Client: What chemical problem does this site on the Uma2 family endonuclease from Cyanophyceae pose?

Consultant: An antibody must cover hydrophobic helix and strand surfaces and a proline-rich loop while accommodating the polar groups among them. All structures and binding changes here are a model's predictions, not observations.

Client: The target sequence is: MVEIISPGQSFEAMTQKALDYLTAGVERVWIIGDRHRSLTIFAPDRPPLTYQGDQLVEDDLLPQLSFTVNELFAKAKV

The starting Fv is: VH: EVQLVESGGGLVQPGGSLRLSCAASGFFNLFFYMHWVRQAPGKGLEWVASIFPLNGKTYYADSVKGRFTISADTSKNTAYLQMNSLRAEDTAVYYCARDGDFSTLHYAVAYWGQGTLVTVSS VL: DIQMTQSPSSLSASVGDRVTITCRASQSIGNGLAWYQQKPGKAPKLLIYSASSLQSGVPSRFSGSRSGTDFTLTISSLQPEDFATYYCQQTYSRTWGVGTFGQGTKVEIK

Structure prediction before any mutation:
Amino acid sequence: MVEIISPGQSFEAMTQKALDYLTAGVERVWIIGDRHRSLTIFAPDRPPLTYQGDQLVEDDLLPQLSFTVNELFAKAKV
Amino acid sequence: EVQLVESGGGLVQPGGSLRLSCAASGFFNLFFYMHWVRQAPGKGLEWVASIFPLNGKTYYADSVKGRFTISADTSKNTAYLQMNSLRAEDTAVYYCARDGDFSTLHYAVAYWGQGTLVTVSS
Amino acid sequence: DIQMTQSPSSLSASVGDRVTITCRASQSIGNGLAWYQQKPGKAPKLLIYSASSLQSGVPSRFSGSRSGTDFTLTISSLQPEDFATYYCQQTYSRTWGVGTFGQGTKVEIK
């Protein structure tokens, strides 16, 4: 299960939410940072990673999915 | 601010055991790998072991596998290194270390303790 | 396993010199490389992460660059406090918690 969290709170508050989701058994938590144009991915088995720009996003949980953060924001027209 | 404090180093005979502790301050440490990195006198840095406290997953250098055990107590923000069957070549300063902040794309070790000396000699 | 080969093993330089240290990875690691400074009796200090990103609080005379599997740490104008040993570390590991260090480069006063 993957949860996507849009920021409406501080990054610290969203990080606590990610922890709560992970301890409840969620496999991935995505935090999308509109202001910084970033994607942070939390997982239970590895440290969180923040992606920006043309950095390629890949995840073994979703092996068919491969994209850059710029592509993500271009599709969202932001 | 993240600060790391090692303790438990000392003099021990070959074949002996020692347990190192690393107390971490700050929030959300369980999201980051904790590492032990050692440095023998006059030599370079050698990674020893790592743990991801959130799930307890551990990794070891071949030189210590089967003899050393890394663990974490998330309620105390503390990592441990249990060292068994110690040998003279294990003599080193042992550093506790943690990965950097969320903004790094690839993991880099941003936080280091001051080190604790382990001496293995007869 | 990824091997990191660092060169030179030592160098002598004067205050104000431009110093260049190279680290080569045995296979592609993308930008997954960090540089550390260590002074005698002290813990290492992170200088550069992600090959070229400057850690907070590190002077701008330090810079990192990448060409393929070759990575370079540059000190544009060496200062007295920069005499130290420098290590690279690969930070791009397919198994989390595993990172190999280069052998180190000692920068000494000429």

Consultant: Numbering is sequential along each chain. H: and L: mark the binder's heavy and light chains; unprefixed residues are the target's.

Client: What about F to L at positions H:52 and H:102?

Consultant: That is a predicted loss. In the template, our best design so far, H:F52 lies along P44 through P47, and H:F102 meets F11, T15, F42 and P48. Leucine may cover these surfaces less well, but the candidate has no reliable pose.

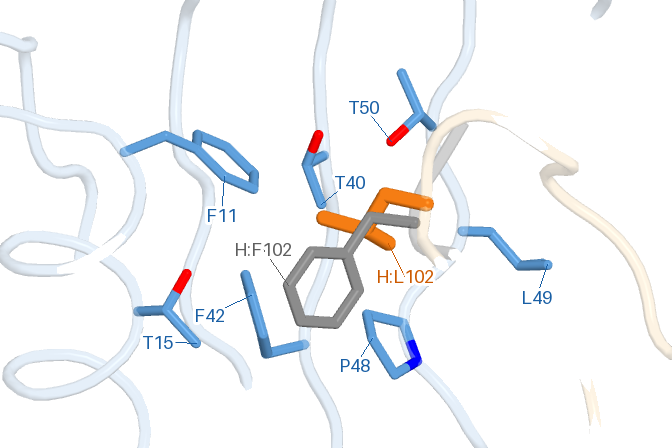
F to L at position H:102, overlaid on the template's pose near F11, F42 and P48, with the old side chain gray, the new orange and the target blue. Here and below, any dashes link polar atoms that lie close in one sampled model; the text counts only contacts that most of the models share.

Client: And F to L at position H:52 with L to M at position H:105?

Consultant: It also comes out behind in the prediction. It gives up the ring against the proline loop and alters the side chain touching Y51 and Q55. Its placement is uncertain, though the shared H:52 substitution is a suspect.

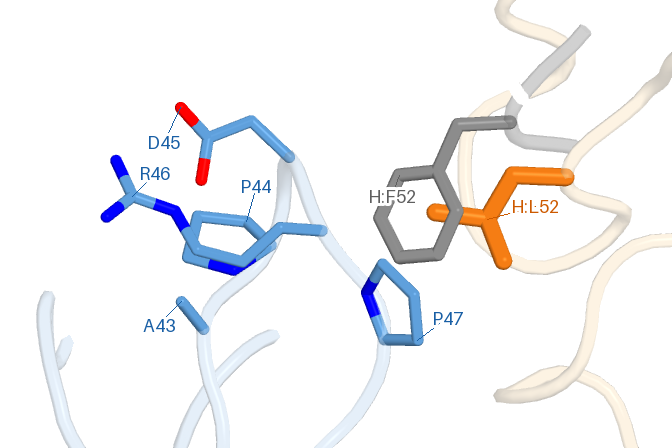
F to L at position H:52, beside P44 through P47.

Client: Take Y to V at position H:33, F to Y at position H:102 and S to I at position L:93.

Consultant: This candidate outperforms in silico and becomes the template. H:V33 still touches P47. H:Y102 keeps P48 and its backbone hydrogen bond to T50, but leaves F11, T15 and F42. L:I93 reaches L49, where serine had no steady contact. That hydrophobic pairing may help, though no substitution is isolated.

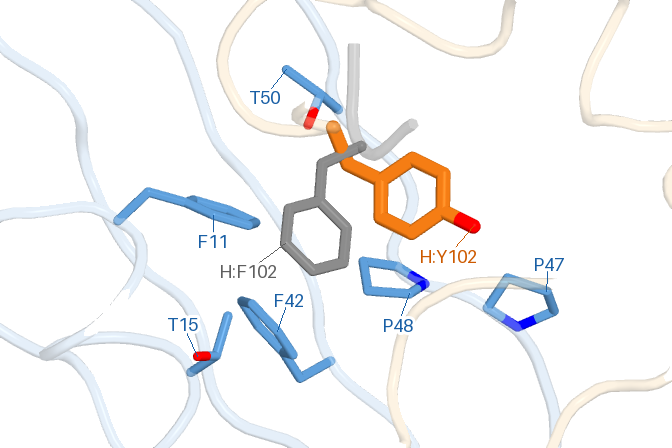
F to Y at position H:102, with F11, F42, P48 and T50.

Client: How about N to Y at position H:55, Y to N at position H:107 and I to V at position L:93?

Consultant: It is predicted to bind worse. It replaces the amide bonded to P44's backbone, removes a ring grazing P48 and L49, and shortens the side chain on L49. The new contacts are unresolved.

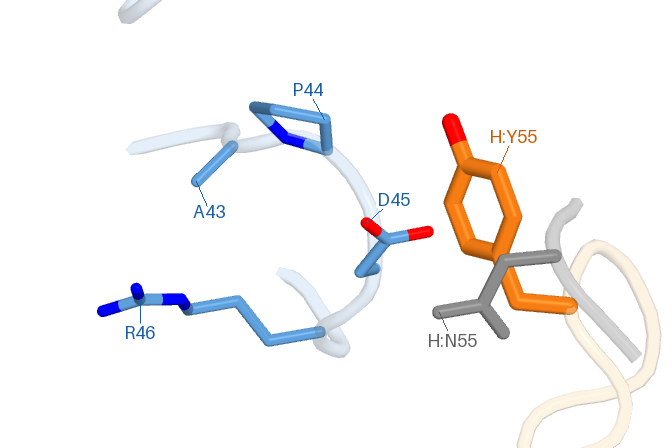
N to Y at position H:55, near P44 and D45.

Client: What of N to F at position H:29, L to K at position H:30 and S to E at position H:103?

Consultant: That is inferior by the score. H:N29 only brushes T15, while H:L30 rests on L19 and H:S103 on F11. Long charged side chains may suit those hydrophobic partners poorly, but no dependable pose confirms it.

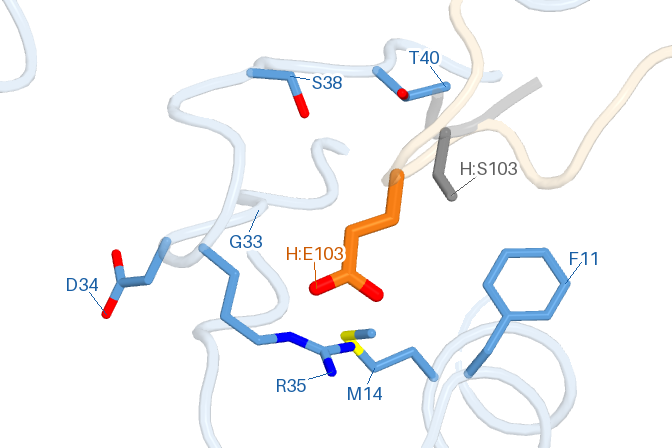
S to E at position H:103, near F11, R35 and S38.

Client: Consider N to S at position H:55 and W to H at position L:96.

Consultant: The candidate underperforms in silico. Its geometry is unclear, but serine may fall short of P44's backbone, and histidine offers P47 less surface than tryptophan does.

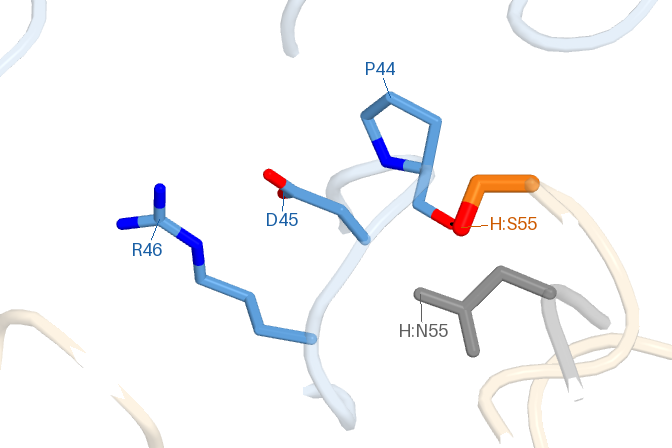
N to S at position H:55, beside P44, D45 and R46.

Client: And F to N at position H:52 with S to Y at position H:103?

Consultant: A large predicted loss follows. A small amide replaces the ring on D45, R46 and P47, and a bulky ring replaces serine beside F11. Lost coverage and crowding are plausible, though the complex is poorly defined.

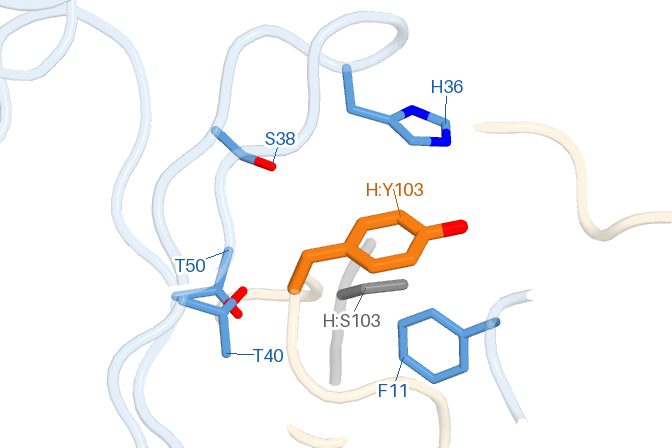
S to Y at position H:103, among F11, H36 and S38.

Client: What about N to H at position H:29, F to M at position H:32 and L to D at position H:54?

Consultant: It comes out far behind in the prediction. Besides altering a marginal T15 contact, it removes an aromatic partner for F11 and puts charge where leucine meets P44. Without a trustworthy pose, the cause stays open.

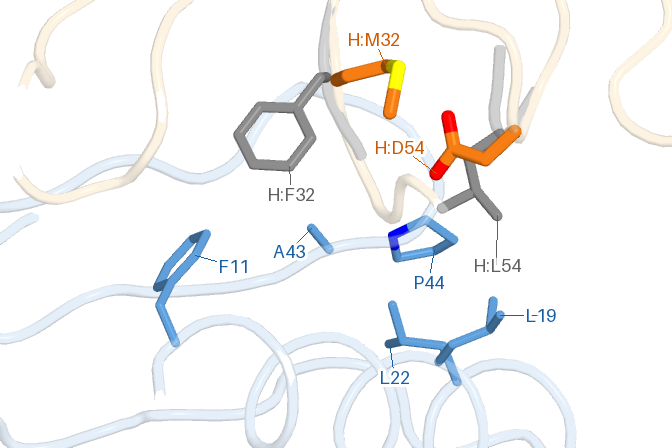
L to D at position H:54 and F to M at position H:32, overlaid on the template's pose with P44 and F11.

Client: Take F to L at position H:31 and S to D at position H:103.

Consultant: This is a predicted gain, and both carry forward. H:L31 keeps A18, L19 and F42 while releasing T15, L22 and P48. H:D103 stays on F11 and adds a backbone hydrogen bond to S38, and H:Y107 bonds to P48's backbone. Those bonds may outweigh the reduced packing.

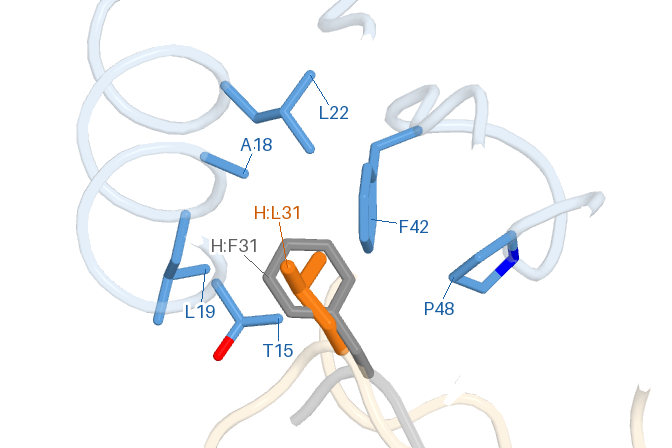
F to L at position H:31, against A18, L19 and F42.

Client: How about F to W at position H:27 and F to G at position H:32?

Consultant: It is predicted to bind much worse. The ring on E12 and T15 grows, while the ring on F11 vanishes. Glycine could also loosen CDR-H1, although the model cannot place this candidate securely.

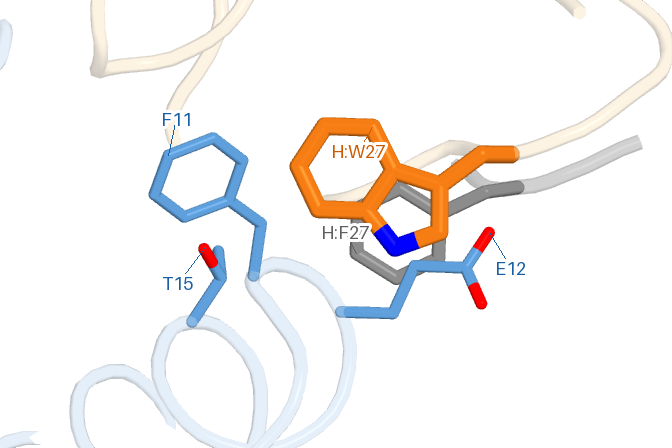
F to W at position H:27, near F11, E12 and T15.

Client: And F to V at position H:52 with Y to R at position H:107?

Consultant: That is far inferior by the score. Both template rings lie along the stretch from R46 to L49. No convincing pose emerges, but valine is small and arginine charged, so neither is an obvious replacement there.

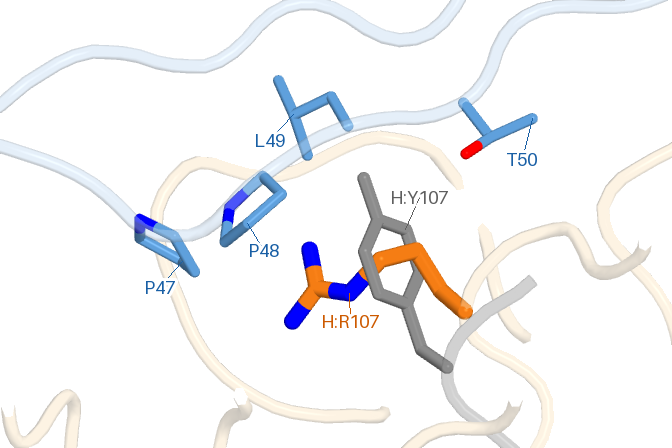
Y to R at position H:107, beside P47 through T50.

Client: Consider L to V at position H:31 and Y to F at position H:102.

Consultant: It comes out behind in the prediction. H:F102 adds F11, T15, T40 and F42 to tyrosine's contacts. However, H:V31 keeps F42 but trades A18 and L19 for P48, and H:Y107 loses its bond and packing with P48. Those losses may outweigh the wider aromatic contact.

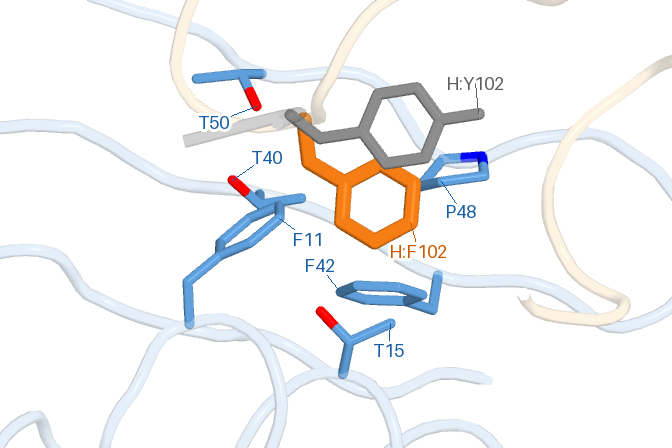
Y to F at position H:102, among F11, T15, F42 and P48.

Client: What of N to D at position H:55 and Y to E at position H:107?

Consultant: It underperforms heavily in silico. The template's residues bond to the backbone at P44 and P48. Carboxylates normally cannot donate hydrogen bonds and might be repelled by D45, but the pose is too uncertain to tell.

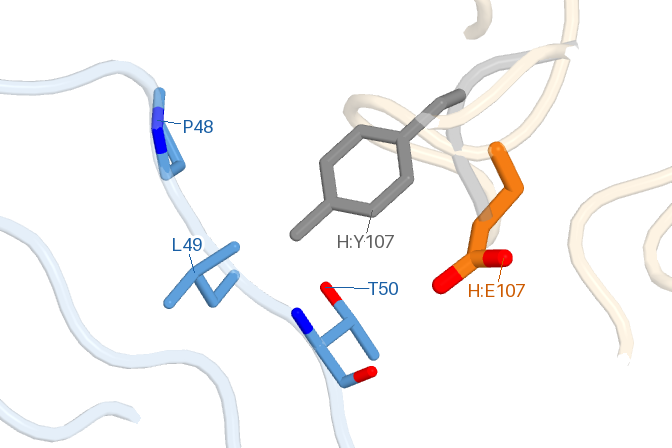
Y to E at position H:107, overlaid on the template's pose beside P48, L49 and T50.

Client: Take F to N at position H:27 and S to Y at position L:50.

Consultant: This is superior by the score and becomes the template. H:N27 exchanges packing on E12 and T15 for a hydrogen bond to E12, a natural partner for an amide. L:Y50 packs against the target's H36, whereas serine just skimmed Q52. L:Y49 and L:S53 also engage H36, though H:Y107 loses its P48 bond. Either substitution could be responsible.

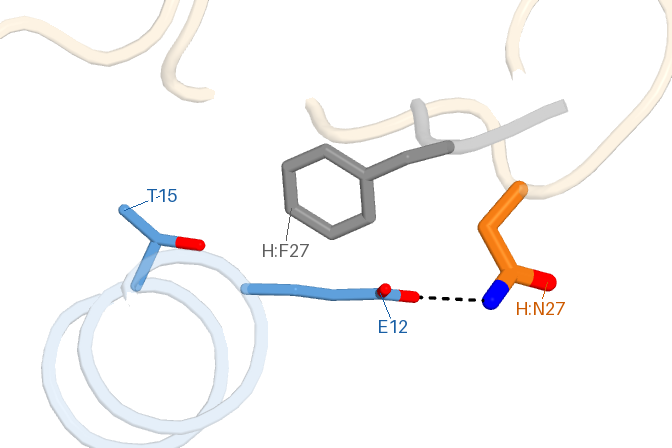
F to N at position H:27, with E12 and T15.

Client: And T to P at position H:104 with G to A at position L:99?

Consultant: It is predicted to bind better, so both stay. H:P104 settles against H36, which threonine hardly reached; L:99 makes no steady contact either way. The H:D103 backbone bond to S38 and the L:S53 bond to H36 disappear. Closer packing or stiffer loops may compensate.

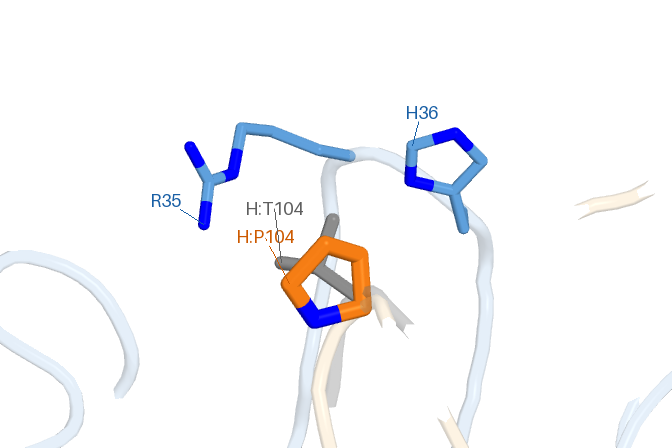
T to P at position H:104, beside R35 and H36.

Client: Which design leads overall?

Consultant: That candidate, with a large predicted gain over the start and a moderately confident interface: VH: EVQLVESGGGLVQPGGSLRLSCAASGNFNLLFVMHWVRQAPGKGLEWVASIFPLNGKTYYADSVKGRFTISADTSKNTAYLQMNSLRAEDTAVYYCARDGDYDPLHYAVAYWGQGTLVTVSS VL: DIQMTQSPSSLSASVGDRVTITCRASQSIGNGLAWYQQKPGKAPKLLIYYASSLQSGVPSRFSGSRSGTDFTLTISSLQPEDFATYYCQQTYIRTWGVATFGQGTKVEIK

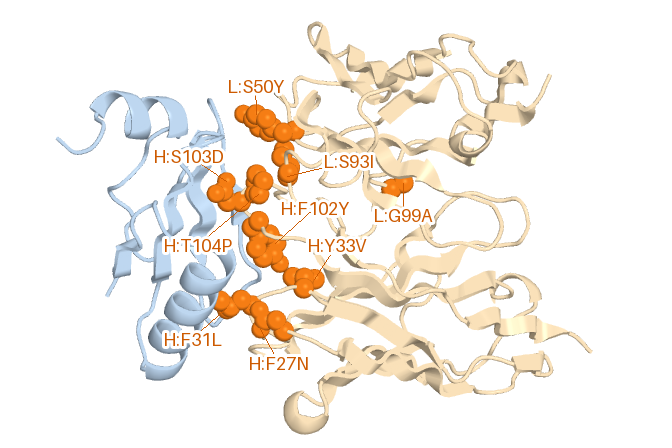
The final complex, target pale blue and binder pale orange, with side chains that differ from the start as orange spheres.

Client: What does this target want from a binder?

Consultant: The predictions favor leucines at H:30 and H:31 against L19, aromatics at H:32 and H:102 around F11, and rings at H:52 and L:96 against P47. They favor asparagines at H:27 and H:55 for E12 and the P44 backbone, aspartate at H:103 beside S38, tyrosine at H:107 along T50, and H:P104 and L:Y50 against H36.

Avoid shrinking H:32 or H:52, or replacing H:N55 or H:Y107: every candidate doing so has a predicted loss. Since substitutions always come in groups, each preference remains an inference.